# Pairing a minibinder with a strand of a phage tail fibre domain

An exposed β-strand poses a double chemical problem. Its backbone needs precisely placed hydrogen-bond partners, while the surrounding side chains mix acids, bases and hydrophobic patches. Here that strand belongs to a bacterial phage tail fibre protein N-terminal domain-containing protein, and its partner is a 65-residue minibinder. All structures and binding effects described are computed, not measured.

Target sequence: MAEAITVKGYRKRLAAAMAGGAPLKKVKFMAFGDGGHNADLTAKPPSDEQEALNHEVLRKVLTAVAQEDLFSVTGRGLLESNELIGLRISEAALLDEDGKMIGLKNFAPKVKESDERYEISIKLRF

Starting binder: QSLRDRFYDPDNVRLEFWKDDDGRPMVDVYFFDKPNGDNDKDPYIRIYRPFVEGDDPLAPYRYER

Here is the predicted structure of the unmutated complex.
């Protein structure tokens, strides 16, 4: 089981903003990929050094952003019935308004069938 | 327990059966990071799809060789 993680690239942008650099951007997109799993179909451990998914196949505006507690943000993304049919969806990421990765989650692949809608939720802790 | 033997932990899956506005049987499959002991916890993925009575709703998500 691989929990979602916040990546170093985001933490670097946070530190730069505190030091007087460019301001942080809000979370806006979910990216989806089919490269988050090993050959034996287990989820890869995520790396906080990542700046991109292993194989991004789609990027969409989040359908919801929520803060369930003071130290986290949850983003929800929706794959429609006609999207990504036949792919082994196994990774997703939250991206800011500039398309930069904030965090990601890998999971065991699920082959997307027609007429299935996927709602993926990623909770990042800070 | 080996992750190769299944795509999901069976203790971390919930099913909900319902009918859409046209009366079509539907199933929602919820996958959680943790065992289902707290019904208020959010799943990390929720899959919505038509349901065919008599089918195993989890068959598409089991490990296949």
């Amino acid at each position: 089981m691989a929990e979602a993680i916040t990546v170093k690239g985001y933490r670097k942008r946070l530190a730069a903003a505190m030091a007087g650099g460019a301001p942080l951007k809000k979370v806006k997109f979910m990216a989806f990929g089919d490269g988050g799993h090993n050959a034996d179909l287990t989820a890869k451990p995520p790396s906080d050094e990542q700046e991109a998914l292993n194989h991004e196949v789609l990027r969409k505006v989040l359908t919801a952003v929520a803060q369930e507690d003071l130290f986290s943000v949850t983003g929800r993304g929706l794959l429609e019935s006609n999207e990504l049919i036949g792919l082994r969806i196994s990774e997703a990421a939250l991206l800011d308004e500039d398309g930069k990765m904030i965090g990601l989650k890998n999971f065991a692949p699920k082959v997307k069938e027609s007429d299935e809608r996927y709602e993926i939720s990623i909770k990042l802790r800070f | 327990q080996s992750l190769r033997d299944r795509f999901y932990d069976p203790d971390n899956v919930r099913l909900e059966f319902w009918k859409d506005d046209d009366g079509r049987p539907m199933v929602d499959v919820y996958f959680f990071d943790k065992p289902n002991g707290d019904n208020d916890k959010d799943p990390y993925i929720r899959i919505y799809r038509p349901f065919v009575e008599g089918d195993d709703p989890l068959a598409p998500y089991r490990y296949e060789r």

The binder's third strand lies alongside the target's, with binder Y44, R46 and Y48 making backbone hydrogen bonds to target S121, E119 and R117, respectively. Each mutant is built from and compared with the reference, the best binder so far, which is initially the starting design.

## 1. R to Q at position 49

If R to Q at position 49 is applied to the binder, predicted binding goes down. Binder R49, on the third strand, rests against target E116 and forms a salt bridge with it. Neutral glutamine cannot supply that charge, a plausible cause, although the mutant cannot be reliably placed on the target.

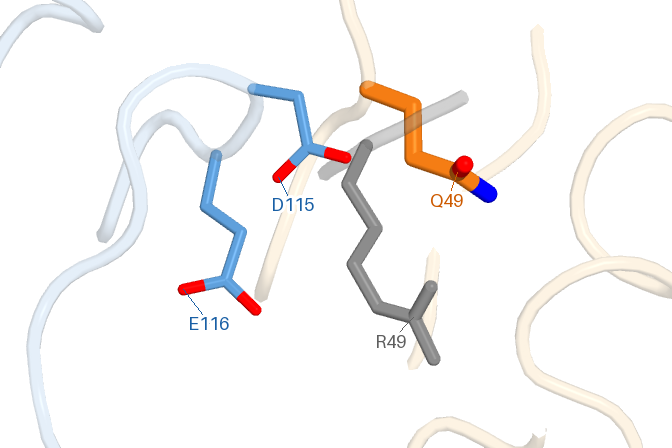
R to Q at position 49 near target D115 and E116, with the old side chain gray, the new one orange and target residues blue. In every panel, a dashed line is a polar contact in that particular model; only those that persist from model to model count as bonds in the text.

## 2. R to P at position 46

The mutant with R to P at position 46 shows greatly diminished binding in the model. Binder R46 pairs its backbone with target E119 in mid-strand. Proline lacks an amide hydrogen and distorts strands, so it probably disrupts the pairing, though no dependable structure confirms this.

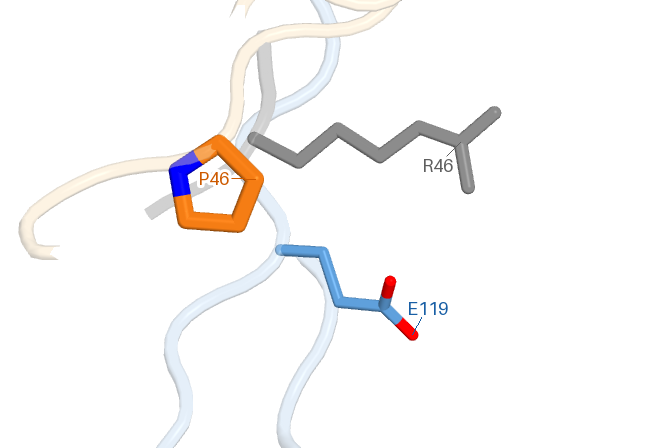
R to P at position 46, with target E119.

## 3. Y to T at position 44, I to M at position 45

If Y to T at position 44 and I to M at position 45 are made, binding is likely to be comparable. Threonine keeps the backbone bond to target S121 and hydrogen-bonds to target K105, but loses tyrosine's contact with target F107. Position 45 trades target K110 for the hydrophobic F107, Y118 and I120. Gains and losses may cancel.

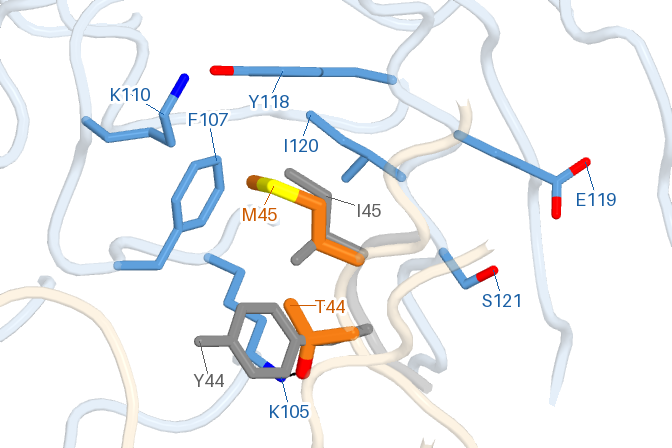
Y to T at position 44 and I to M at position 45, with target K105, F107, K110, Y118, I120 and S121.

## 4. Y to M at position 44, R to Y at position 46

Together, Y to M at position 44 and R to Y at position 46 are expected to weaken binding. Both backbone bonds survive, but the binder shifts, and its M44 touches target F107 without reaching K105. Binder Y46 lies against target E119. Removing a positive charge beside that acid may hurt, but neither mutation is tested alone.

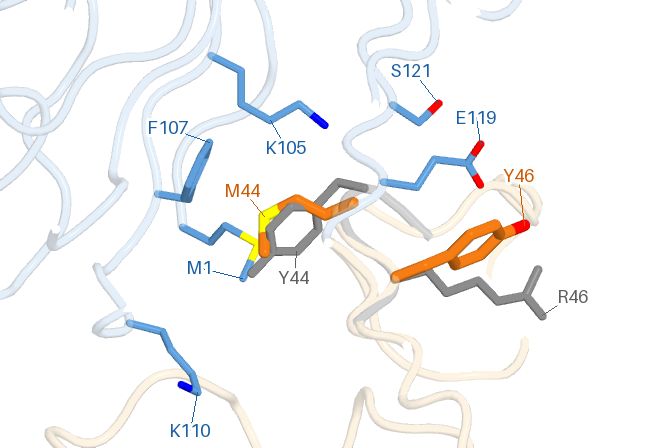
Y to M at position 44 and R to Y at position 46, with target K105, F107, E119 and S121.

## 5. I to T at position 47

With I to T at position 47 applied, computed binding stays flat. Threonine is β-branched like isoleucine, which suits a strand, and keeps the contacts with target E116 and Y118. Its new hydrogen bond to E116 may only repay the cost of displacing water.

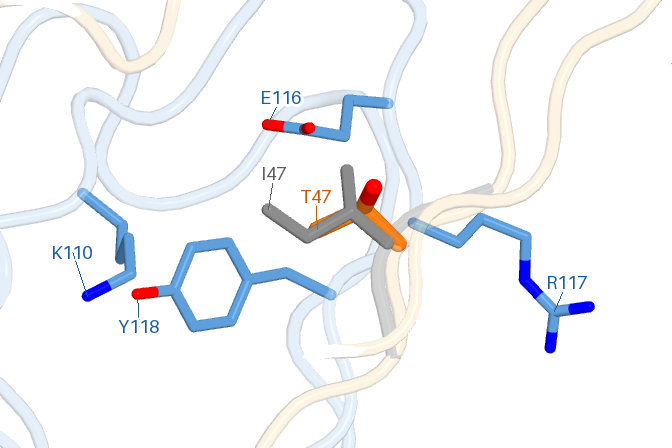
I to T at position 47, with target K110, E116, R117 and Y118.

## 6. D to A at position 33, P to V at position 50

The mutant carrying D to A at position 33 and P to V at position 50 has diminished predicted binding. In the reference, loop residue D33 forms a salt bridge with target K105, and strand residue P50 meets target D115. Alanine cannot keep the bridge, but the mutant's placement is uncertain and either mutation could be responsible.

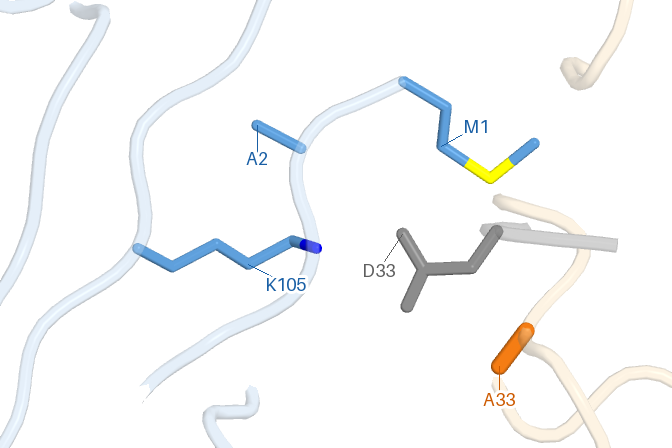
D to A at position 33, overlaid on the reference pose, with target M1, A2 and K105.

## 7. F to Q at position 31, P to Y at position 50

If F to Q at position 31 and P to Y at position 50 are made, binding is predicted to be poorer. Binder F31, on the second strand, lies against target K110. Glutamine offers less nonpolar surface there, while tyrosine may fit badly beside target D115. No reliable complex emerges. Both mutants replacing P50 fare worse, but neither isolates it.

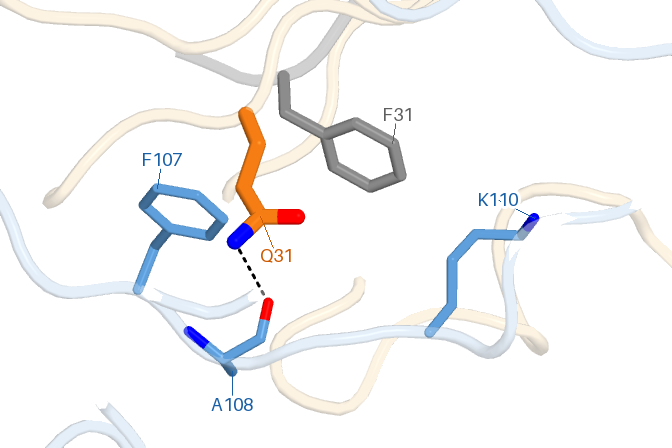
F to Q at position 31, with target F107, A108 and K110.

## 8. K to G at position 34

K to G at position 34 is expected to leave binding as is. This loop lysine only grazes target M1, and glycine makes no lasting contact, so there seems little to lose.

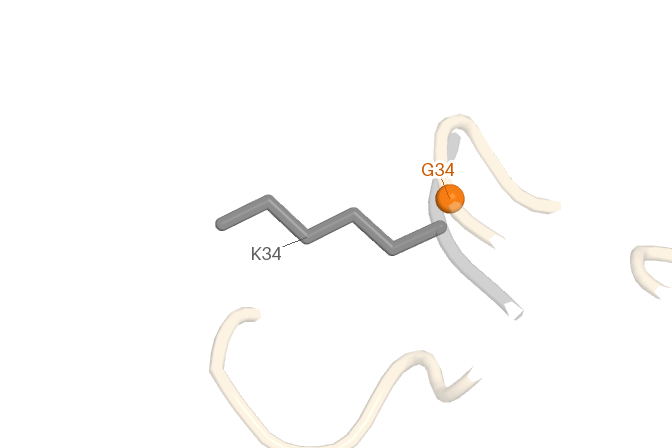
K to G at position 34, with no target residue close enough to draw.

## 9. D to P at position 42

If D to P at position 42 is applied, modelled binding stays level. This loop aspartate forms a salt bridge with target R76 but also sits near the acidic target E68. Proline removes attraction and repulsion together, which may balance out. The binder also shifts, moving its Y44 from target K105 and F107 to E119.

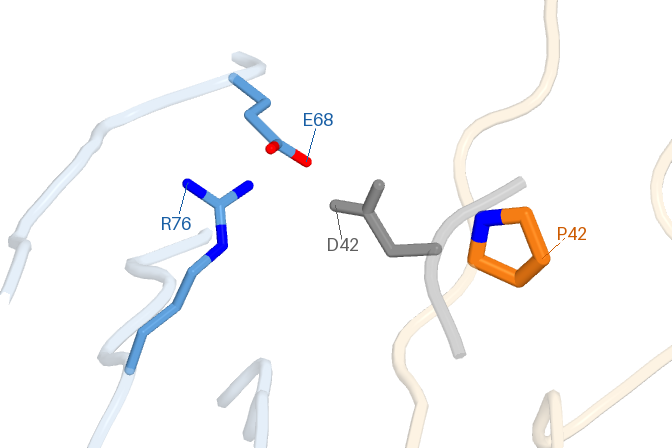
D to P at position 42, with target E68 and R76.

## 10. Y to S at position 44

In the mutant with Y to S at position 44, predicted binding is preserved. Serine gives up the ring's contacts with target K105 and F107 but keeps the backbone bond to S121, while binder Y48 gains a hydrogen bond to target E119. In this reference, the ring appears dispensable.

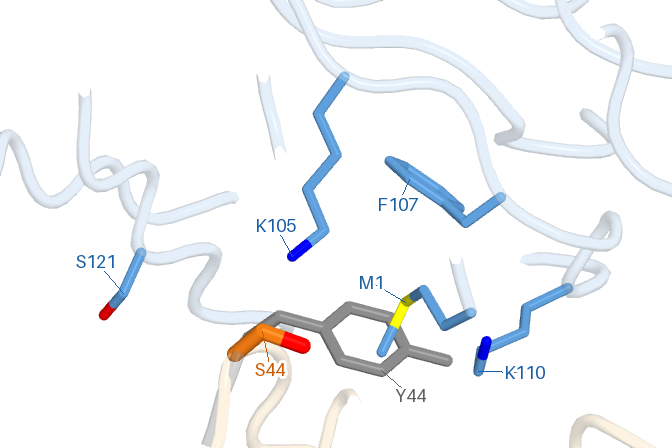
Y to S at position 44, with target K105, F107 and S121.

## 11. Y to M at position 48, E to R at position 64

If Y to M at position 48 and E to R at position 64 are made, binding is predicted to be far better. Methionine keeps tyrosine's backbone bond and packing with target R117, and loop position 64 has no stable target contact before or after. Binder I47 gains contact with target K110, while binder D42 loses its bridge to target R76.

These contacts do not explain so large a gain, and neither mutation can take sole credit. Both carry forward in the new reference.

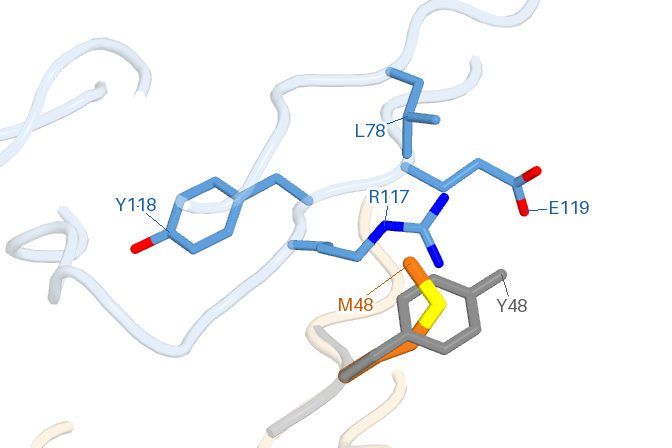
Y to M at position 48, with target L78, R117, Y118 and E119.

## 12. R to L at position 64

R to L at position 64 is expected to leave binding unchanged. Leucine settles against target P109, whereas arginine has no regular partner. The previous gain therefore seems not to require a positive charge here, although removing the glutamate may have mattered. The reference keeps R64.

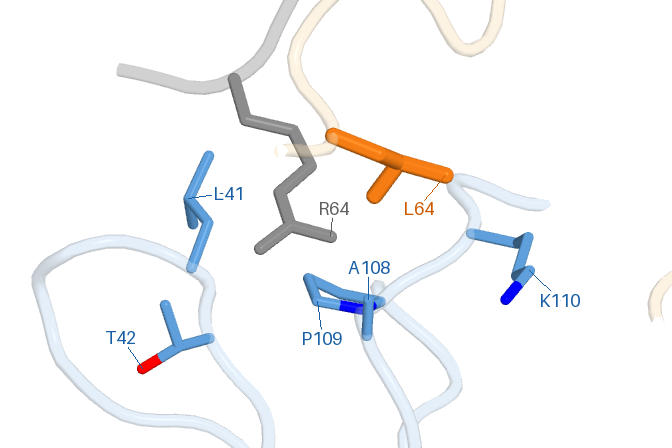
R to L at position 64, with target L41, T42, A108, P109 and K110.

## 13. D to S at position 28

If D to S at position 28 is applied, predicted binding holds steady. Neither side chain engages the target from this second-strand position, which probably explains why losing the charge matters little.

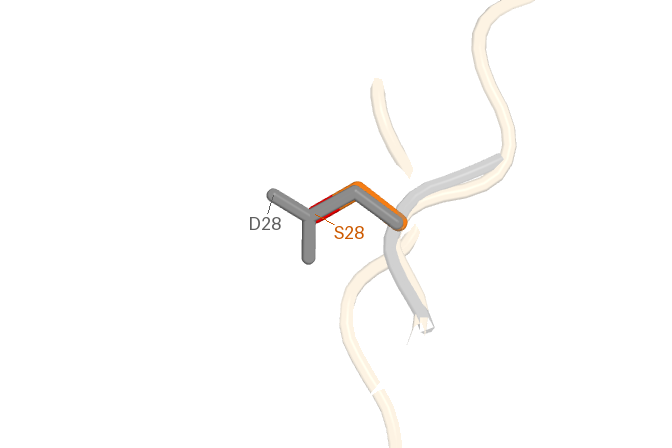
D to S at position 28, with no target residue near enough to show.

## 14. F to G at position 7

The mutant with F to G at position 7 shows enhanced computed binding. This loop phenylalanine touches target L41 and A108 in the starting design but has no persistent contact in the current reference. Glycine merely brushes target M1.

Elsewhere, binder N39 and K41 gain backbone hydrogen bonds to target R76 and K123, respectively, and binder P43 meets K123. Binder F31 leaves target K110, binder Y44 leaves target K105, and binder D42 escapes the like charge of target E68. Removing the ring may let the binder reseat itself. This mutant becomes the reference.

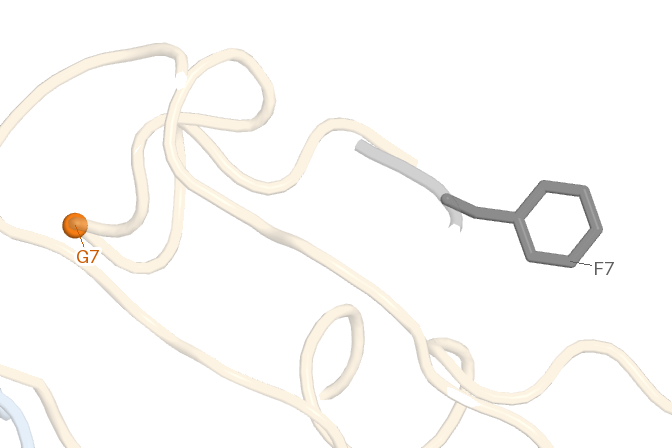
F to G at position 7, with the old binder overlaid on the new pose and no target residue close enough to draw.

## 15. Y to S at position 44

If Y to S at position 44 is made in this reference, binding is predicted to be far poorer. Binder Y44 now lies against target E119 and S121 and hydrogen-bonds to E119. Serine keeps the backbone pairing and bonds to target K105, but the ring's contacts vanish, as do the loop's bonds to target R76 and K123. A mutation tolerated earlier is now costly, probably because tyrosine has taken on a different job.

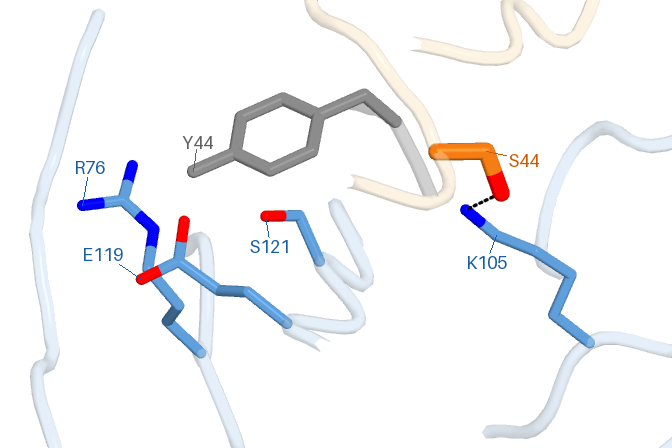
Y to S at position 44, with target R76, K105, E119 and S121.

## 16. R to Y at position 6, Y to I at position 8

R to Y at position 6 with Y to I at position 8 is expected to leave binding much the same. Binder R6, in the first helix, skims target L41, A108 and P109, and binder Y8 rests on A108. Neither replacement holds a contact, but binder F31 regains target K110 and binder D33 meets target M1, perhaps compensating.

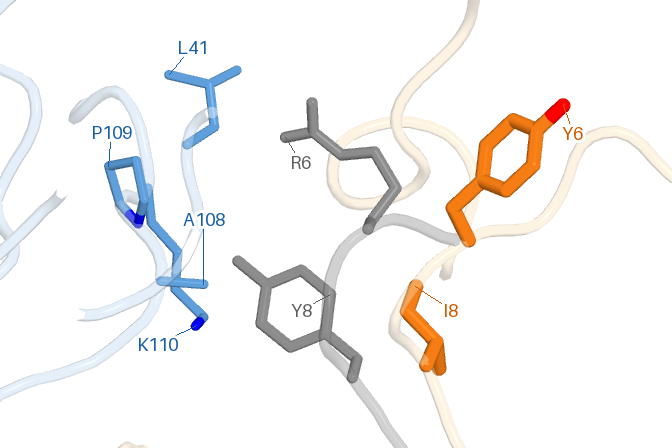
R to Y at position 6 and Y to I at position 8, with target L41, A108, P109 and K110.

## 17. D to N at position 40

If D to N at position 40 is applied, predicted binding falls. Binder D40 makes only glancing contact with target E68 and R76, and asparagine holds on to neither. The surrounding loop loses its bonds to target R76 and K123, and binder D42 again approaches target E68. The aspartate's charge may help position this loop.

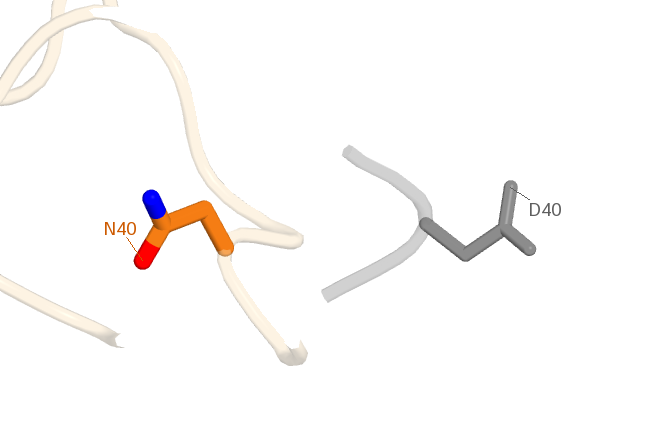
D to N at position 40, with the old binder overlaid on the new pose and no target residue near enough to show.

## 18. F to W at position 31

In the mutant with F to W at position 31, modelled binding is enhanced. Both rings lie against target M1, and the larger indole may cover that methionine better. Binder R64 also gains contact with target D40, so the benefit could be partly indirect. The mutation is kept.

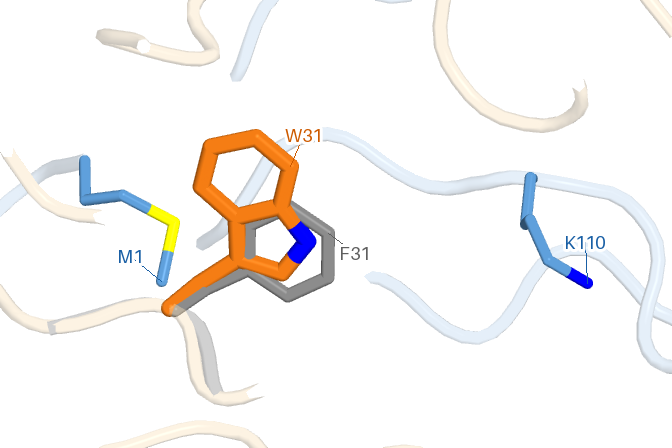
F to W at position 31, with target M1 and K110.

## What the target asks of a binder

The best design combines F to G at position 7, F to W at position 31, Y to M at position 48 and E to R at position 64. It is predicted to bind far better than the start, with a confidently modelled interface.

Final binder: QSLRDRGYDPDNVRLEFWKDDDGRPMVDVYWFDKPNGDNDKDPYIRIMRPFVEGDDPLAPYRYRR

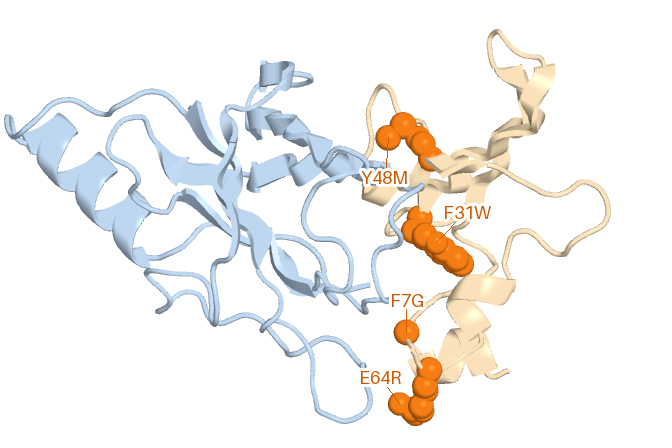
The final complex, with the target pale blue, the binder pale orange and side chains that differ from the start as orange spheres.

The predictions favor an unbroken strand pairing binder positions 44, 46 and 48 with target S121, E119 and R117. In the final arrangement they favor tyrosine at 44 and arginine at 49, beside target E119 and E116, respectively. Binder R46 forms a salt bridge with target E119, binder M48 lies along target R117 to E119, and binder I45 meets the hydrophobic target M1, F107 and I120. Position 47 accepts either isoleucine or threonine in the starting design.

Around the strand, they favor tryptophan at 31, glycine over phenylalanine at 7, and aspartate at 40, in the loop that reaches target R76 and K123. Keeping binder D33 and P50 looks prudent, though the evidence comes from paired mutations. Positions 28, 34 and 64 appear more forgiving.

The predictions argue against proline in the middle of the pairing strand, against neutralizing binder R49 or D40, and against shrinking Y44 to serine once its ring rests on target E119.